# Mutational analysis of a minibinder against an Aliarcobacter phosphatase

The target is a serine/threonine-protein phosphatase from Aliarcobacter.

Target sequence: MFRFYGKSTKSYLKEVNQDCLLVNNIVSNNAPIKGSSKNENILFAIADGVGGSKYGEIASNYILQELAKNRNLLDHQLIINTIKNTHYYLIKNYSYNAQTVLSIVWIEKEKFTIYHIGDTRVYLITERNLIQLTNDHTYVQELVDKGIISNIMKSRHPKKNIITQSLGGNGELKIDIYNGLIEPGNKLLLTTDGIHDYVDDENIYKSIHKIKNLENNINNLTSSAIENSSKDDITGLVIYYQ

Starting minibinder: NVKIDLRKRNRGSSIRIIIFISRDRDDRDDVIVTIVIFRQRSVGGERVYDIAMIRLRLSRRRARLLVRALRRAAQ

A model of the two together, with the target as the first chain:
């Protein structure tokens, strides 16, 4: 059985929340999503709109609404096609002004598949470890992957905020896909950079591990990000396999 | 409690290995080594990774030897 809780908190500096989250056919950028499921296939997603103002919100909401609309028909191929069709729709209708980054978690029993573009993140939390499963599509992450800088140097780099992949952006779309297994007692955590740019791995782990209340998991992360001066939209979605 | 993140991208394929080393709860010389392997395959233009996870209880010496071997495999 899976239990879940997700919430997105708008930045006080913005008119609209450009982050968005989805569980199955429910899309929200304000109200929390919580529940449980005994089964089989479950869709989770988090999106972070890029481009500022209203255009970012349009992009993040659009991809999640397209997934939600077709929820009952989704399979691996339709998820990929929905991502690709959204990419070209945003380019055609907004000329690179409406962009979003995205992480989708598709659960089939104990199997998860992650579809990832950009710098949202998916973590696996086990009894002993916090494991970042997705690799950031950022300029500085490419430098780390090539051995040009160390991982510690990313946060100090002048180009630390440059993403290299998005839906609706210029360039060839490359989707990263991760296949893995979740065991009973494990959690998956989806975050936007409003959390993970302001809360380090140790404190993310402490907010999730051994704290049974999933709402507290997300509220503690949100509070930590605010205490560490996050000025961004703050979004987290935790999934517990019990 | 140690985390080692081995990344290497060569032309054609890439591998990433994350190694977590933590003490056993007891005061013994044993450590728990968790190895997470991301093995890339390409399918139709997407980058696809299969994730495997292995957990071992080892002496500190055997854990060091294992890390050295995994560093070679990732180069």
């Amino acid at each position: 059985m899976f239990r879940f809780y997700g919430k997105s908190t708008k930045s006080y500096l913005k008119e609209v929340n450009q982050d968005c989250l989805l569980v199955n056919n429910i899309v929200s950028n304000n109200a929390p999503i919580k529940g449980s499921s005994k089964n089989e296939n479950i869709l989770f997603a988090i999106a972070d709109g890029v481009g500022g103002s209203k255009y970012g919100e349009i992009a993040s909401n659009y991809i999640l609404q397209e997934l939600a609309k077709n929820r009952n028909l989704l399979d691996h191929q339709l998820i990929i096609n929905t991502i690709k069709n959204t990419h070209y729709y945003l380019i055609k209708n907004y000329s690179y002004n409406a962009q979003t980054v995205l992480s989708i978690v598709w659960i089939e029993k104990e199997k998860f598949t992650i579809y990832h573009i950009g710098d949202t993140r998916v973590y696996l939390i086990t009894e002993r470890n916090l494991i970042q499963l997705t690799n950031d599509h950022t300029y500085v992450q490419e430098l780390v992957d090539k051995g040009i800088i160390s991982n510690i140097m990313k946060s100090r780099h002048p180009k630390k905020n440059i993403i290299t992949q998005s839906l609706g952006g210029n360039g060839e779309l490359k989707i990263d896909i991760y296949n893995g297994l979740i065991e009973p007692g494990n959690k998956l955590l989806l975050t936007t950079d409003g959390i993970h740019d302001y809360v380090d791995d140790e404190n993310i782990y402490k907010s999730i591990h051994k704290i049974k209340n999933l709402e507290n998991n997300i509220n503690n992360l949100t509070s930590s990000a605010i205490e560490n001066s996050s000025k961004d939209d703050i979004t987290g979605l935790v999934i517990y396999y019990q | 409690n140690v985390k080692i993140d081995l990344r290497k991208r060569n032309r054609g394929s890439s591998i990433r290995i994350i190694i977590f080393i933590s003490r056993d709860r007891d005061d013994r010389d044993d450590v728990i080594v968790t190895i997470v392997i991301f093995r890339q395959r390409s399918v139709g233009g997407e980058r696809v990774y299969d994730i495997a996870m292995i957990r071992l209880r080892l002496s500190r010496r055997r854990a060091r030897l294992l890390v050295r071997a995994l560093r070679r495999a990732a180069q």

The structures and all effects on binding described here are computed by a predictive model, and none has been measured.

## The binder's fourth strand and its neighbours

The first mutant, F38W/E46F/R47M, is predicted to bind about as tightly as the starting design. The larger W38 adds contact with target I131 and a hydrogen bond to the L133 backbone. F46 trades a salt bridge with target K84 for nonpolar packing that extends to I80 and I175. M47 loses the salt bridge to target D176 and the backbone bond to I175. Gains and losses may cancel, and the starting sequence remains the working design.

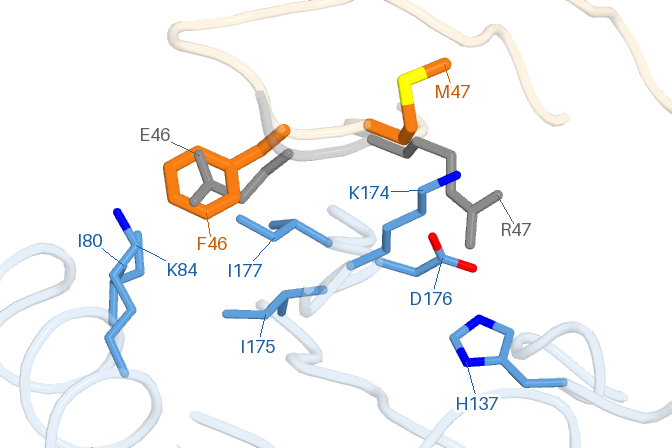
R47M and E46F near target K84, D176 and I177, with old side chains in gray, new ones in orange and target residues in blue. Only one of the repeated predictions is pictured each time, with dashes for its possible hydrogen bonds; the discussion ignores those that don't recur across predictions.

R16L/R47M/I51A is predicted to bind far more weakly and is discarded. The model cannot place this binder reliably, so its new contacts are unknown. Binder R16 only grazed the target, and R47M was tolerated in the previous combination. Suspicion therefore falls on the loss of I51, whose branched side chain lay against target F112, Y178 and N179.

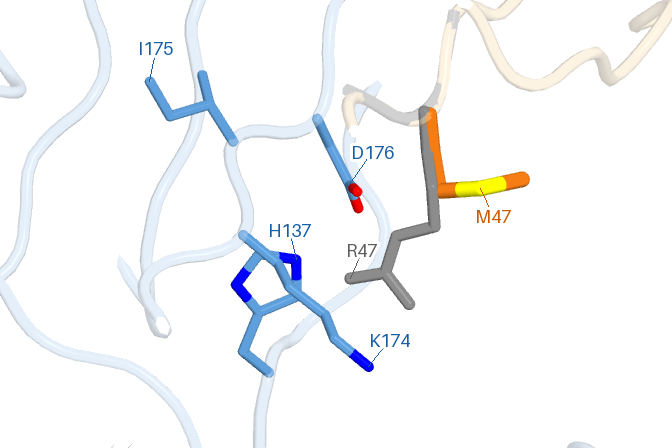
R47M beside target H137, K174, I175 and D176.

R16K/Y49S leaves predicted binding essentially unchanged and is not retained. Binder position 16 stays peripheral. S49 gives up the tyrosine's contact with target D176 but still touches Y178 and keeps the backbone hydrogen bonds to I177 and N179. Such bonds between paired strands need no particular side chain, which may explain why the ring is dispensable.

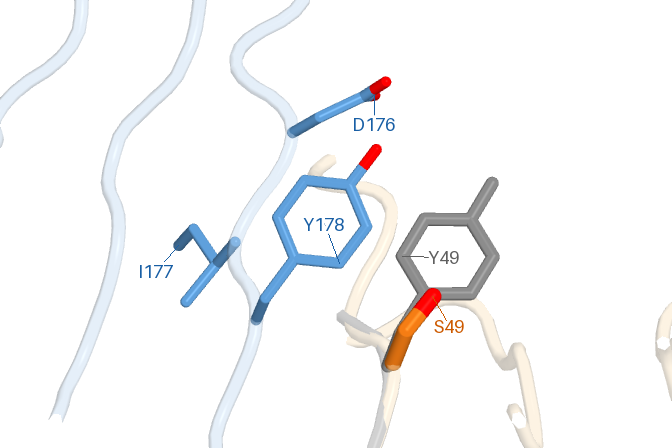
Y49S alongside target D176, I177 and Y178.

F38L/E46D/V48I is neither a better nor a poorer predicted binder, so the working design stands. L38 holds on to target Y178 but no longer reaches L133. The shorter D46 preserves the salt bridge to target K84 and shifts its packing from I177 to I175, whose backbone it also hydrogen-bonds. I48 rests against target I177 as the valine did.

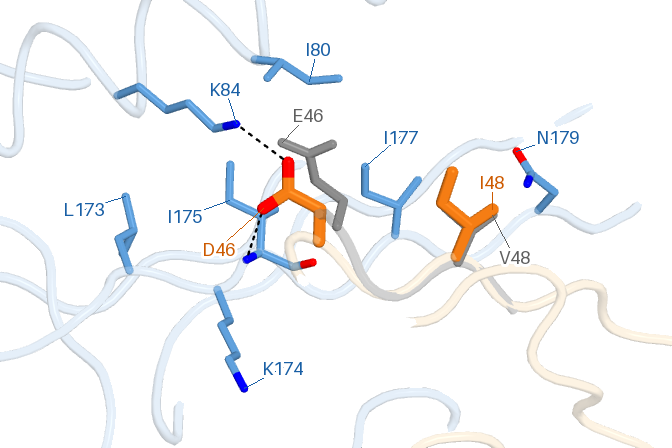
E46D and V48I near target K84, I175 and I177.

With I32A/E46D, predicted binding again holds steady, and neither mutation is kept. On the binder's third strand, A32 still touches target R128 despite its small size. D46 again pairs with target K84, suggesting that either acid can serve this lysine. A new salt bridge between binder R55 and target E183 brings no net benefit.

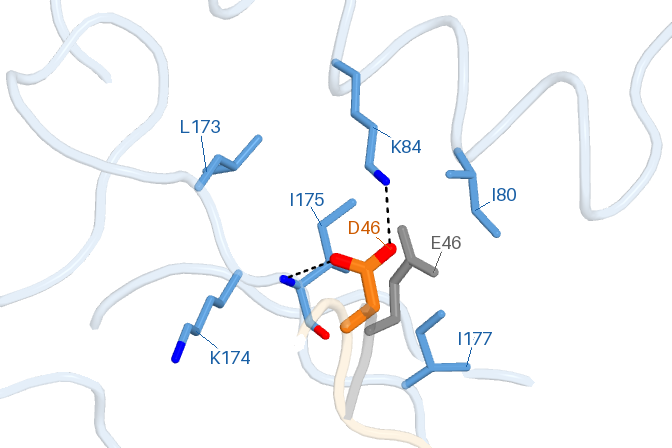
E46D facing target K84 and I175.

R9A/D50Q has no appreciable effect on predicted binding and is set aside. Binder R9 had only brushed target D145, and the alanine makes no lasting contact. Q50 stays polar and engaged with target N179, hydrogen-bonding to its backbone. On the binder's first strand, K3 loses its salt bridge to target D201 and R7 its hydrogen bond to N135, so these links appear expendable.

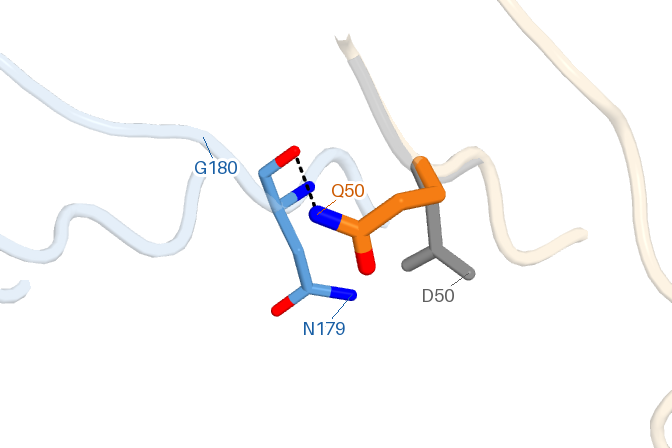
D50Q next to target N179 and G180.

F38L/R47L/Y49I is predicted to impair binding and is rejected. The backbone bonds at binder positions 47 and 49 survive, but several side-chain contacts do not. L38 leaves target Y178 and only skims L133, L47 cannot form the salt bridge to D176, and I49 no longer reaches D176. Binder V48 also parts from target I177. Each mutated position tolerated a substitution earlier, so the cost may be cumulative.

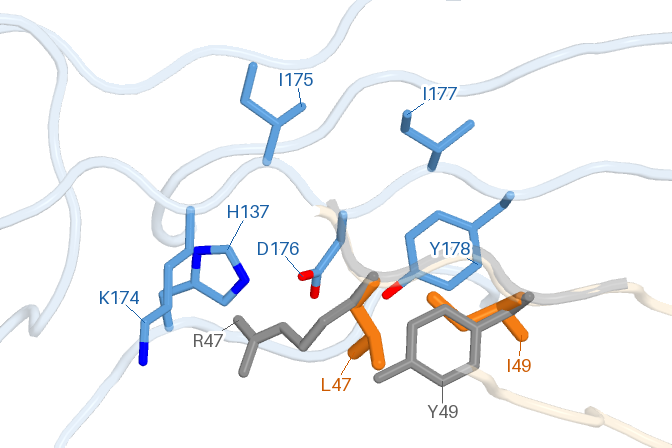
R47L and Y49I along target D176, I177 and Y178.

## The target's R128 loop and the strand around N179

S22H/I32F/Y49S is predicted to bind more tightly and becomes the working design. On the binder's second strand, S22 scarcely reached target R128, whereas H22 lies against it and hydrogen-bonds to its backbone. F32 replaces the isoleucine against the same arginine, and aromatic rings generally suit its flat, charged guanidinium group. S49 keeps the strand pairing, and binder R55 gains a salt bridge to target E183. Because Y49S was neutral alongside R16K, the two rings are the likelier source of the gain, although neither is tested alone.

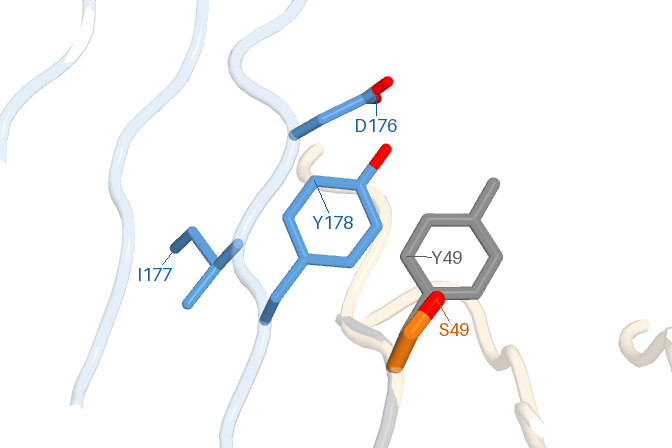
Y49S against target D176, I177 and Y178.

R9A/D50L, built on this new background, is a much poorer predicted binder and is dropped. Binder position 9 has no stable contact before or after. L50 has a backbone bond to target N179, but its side chain cannot hydrogen-bond as aspartate can. The damage spreads, with binder F38 losing target Y178 and binder E46 losing its salt bridge to K84. Since R9A was tolerated with D50Q, position 50 probably needs a polar side chain.

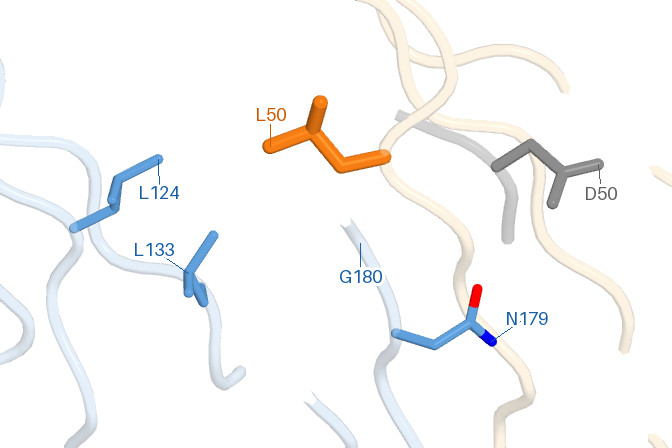
D50L near target N179 and G180, with the old binder laid onto the new pose.

R9E/R55Q is predicted to bind much as the working design does and is not adopted. Binder position 9 stays clear of the target after the charge reversal. Q55, on the fourth strand, forfeits the salt bridge to target E183 and makes only glancing contact with T126. That bridge seems to contribute little, perhaps because water competes for the charges.

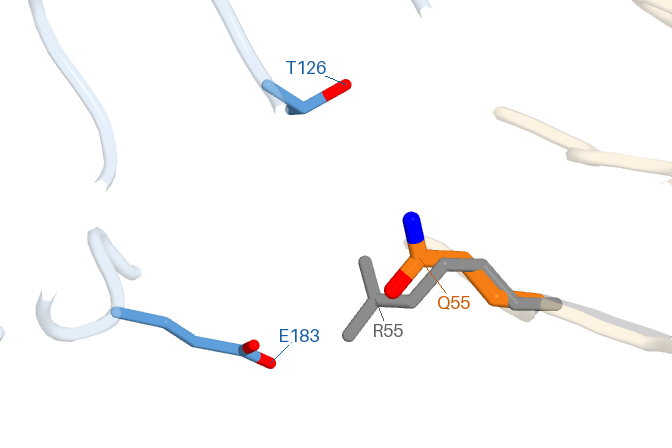
R55Q near target T126 and E183.

K3E/F38W/I51A is predicted to impair binding severely, and the working design is kept. E3 loses an already marginal contact with target D201, while W38 touches I131 and L133 but not Y178. A51 retains the backbone bond to target N179 yet loses all the isoleucine's packing against F112, L133, Y178 and N179. Both mutants containing I51A fare very poorly, which points to a need for hydrophobic bulk here, although the mutation is never isolated.

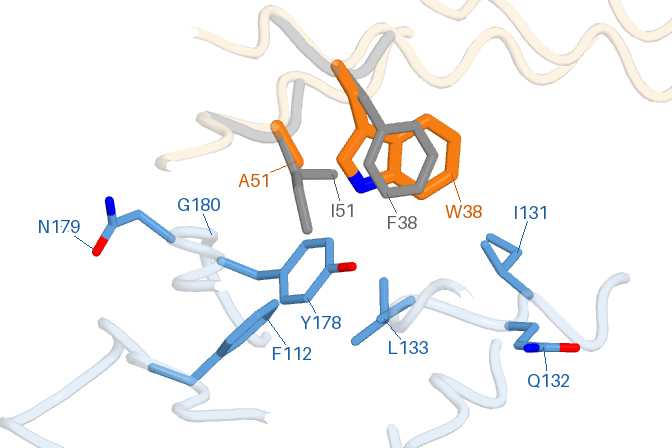
I51A and F38W around target F112, I131, L133 and Y178.

For S49A/D50Q, predicted binding is about the same, and the pair is not carried forward. A49 reproduces the serine's backbone bonds to target I177 and N179 and its contact with Y178, so the hydroxyl appears unnecessary. Q50 leans on target N179 without the aspartate's hydrogen bond. Polarity at this position may thus matter more than that particular bond.

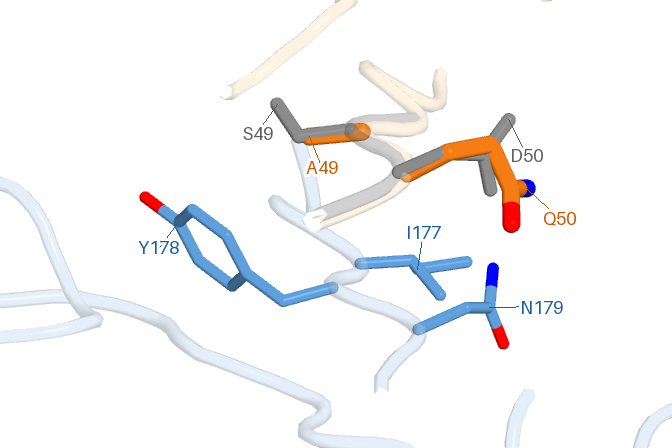
S49A and D50Q beside target I177, Y178 and N179.

## The binder's first strand and the flanks of the interface

R7I/V48I makes no real difference to predicted binding and is passed over. I7 loses the salt bridge to target D145, but binder R9 takes it up, possibly masking the loss. I48 again meets target I177, with no evident benefit from its extra carbon.

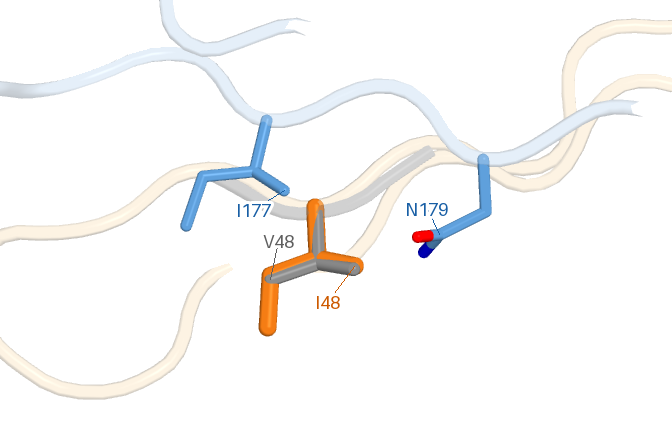
V48I near target I177 and N179.

R7L/T34D is predicted to improve binding and becomes the working design. L7 replaces the salt bridge to target D145 with simple packing. On the third strand, D34 keeps the threonine's hydrogen bond to target N129 and adds a salt bridge to R128, the arginine already met by binder H22 and F32. Binder M53 also shifts from target T126 to the hydrophobic L124. The new charge pair is a plausible cause, but the two mutations cannot be separated.

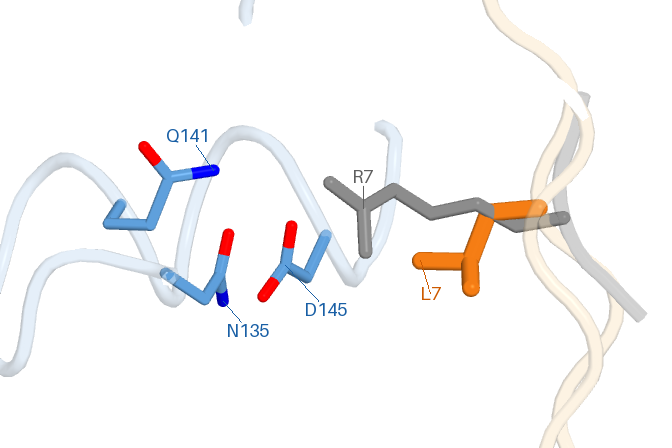
R7L near target N135, Q141 and D145.

E46V/V67I, made on this updated design, is an equivalent predicted binder and is not kept. V46 still touches target I177 but loses the salt bridge to K84 and both the packing and the hydrogen bond with I175. Binder position 67 lies in the helix, off the target before and after. The contacts do not explain why the losses cost so little.

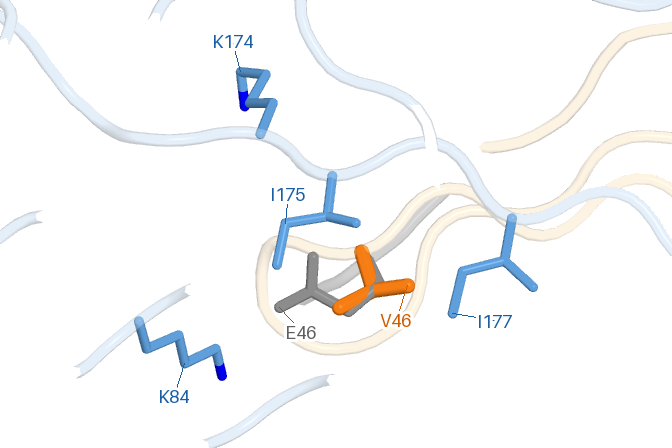
E46V near target K84, I175 and I177.

R16K/G45D/E46V likewise leaves predicted binding where it was, so the working design is unchanged. K16 remains on the fringe near target N135, and V46 again keeps only I177. In the adjacent binder loop, G45 hardly met the target, whereas D45 takes over the salt bridge to K84 and forms a backbone bond with I175. Since E46V was tolerated without D45, this substitute bridge appears optional.

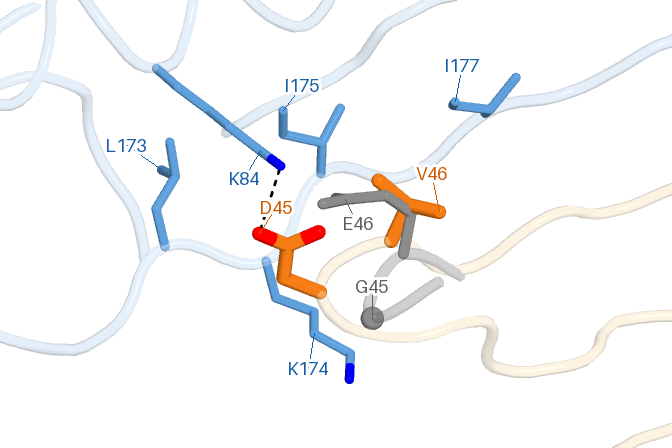
E46V and G45D near target K84, I175 and I177.

## The interface as a whole

The best design carries R7L/S22H/I32F/T34D/Y49S. It has a confidently modelled interface and is predicted to bind more tightly than the starting design.

Final minibinder: NVKIDLLKRNRGSSIRIIIFIHRDRDDRDDVFVDIVIFRQRSVGGERVSDIAMIRLRLSRRRARLLVRALRRAAQ

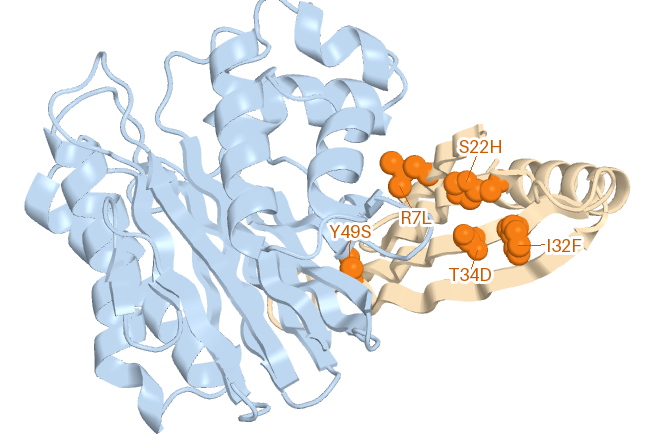
The final complex, with the target in pale blue, the binder in pale orange and side chains that differ from the start as orange spheres.

The predictions favor a binder whose fourth strand pairs with target I175, I177 and N179 through the backbone of positions 47, 49 and 51. Position 51 appears to need a bulky hydrophobe such as isoleucine against target F112 and Y178, and position 50 a polar residue such as aspartate or glutamine beside N179. Position 49 can be small. Binder F20, V36 and F38 cover the neighbouring surface at target I131, L133 and Y178, although F20 and V36 were never varied.

Both predicted gains involve the target loop at R128 and N129, where the favored combination is histidine at binder position 22, an aromatic ring at 32 and an acid at 34. Salt bridges to target K84, D145, E183 and D201 seem individually dispensable. The changes to avoid are shrinking I51 to alanine, placing a hydrophobe such as leucine at 50, and making positions 38, 47 and 49 aliphatic all at once.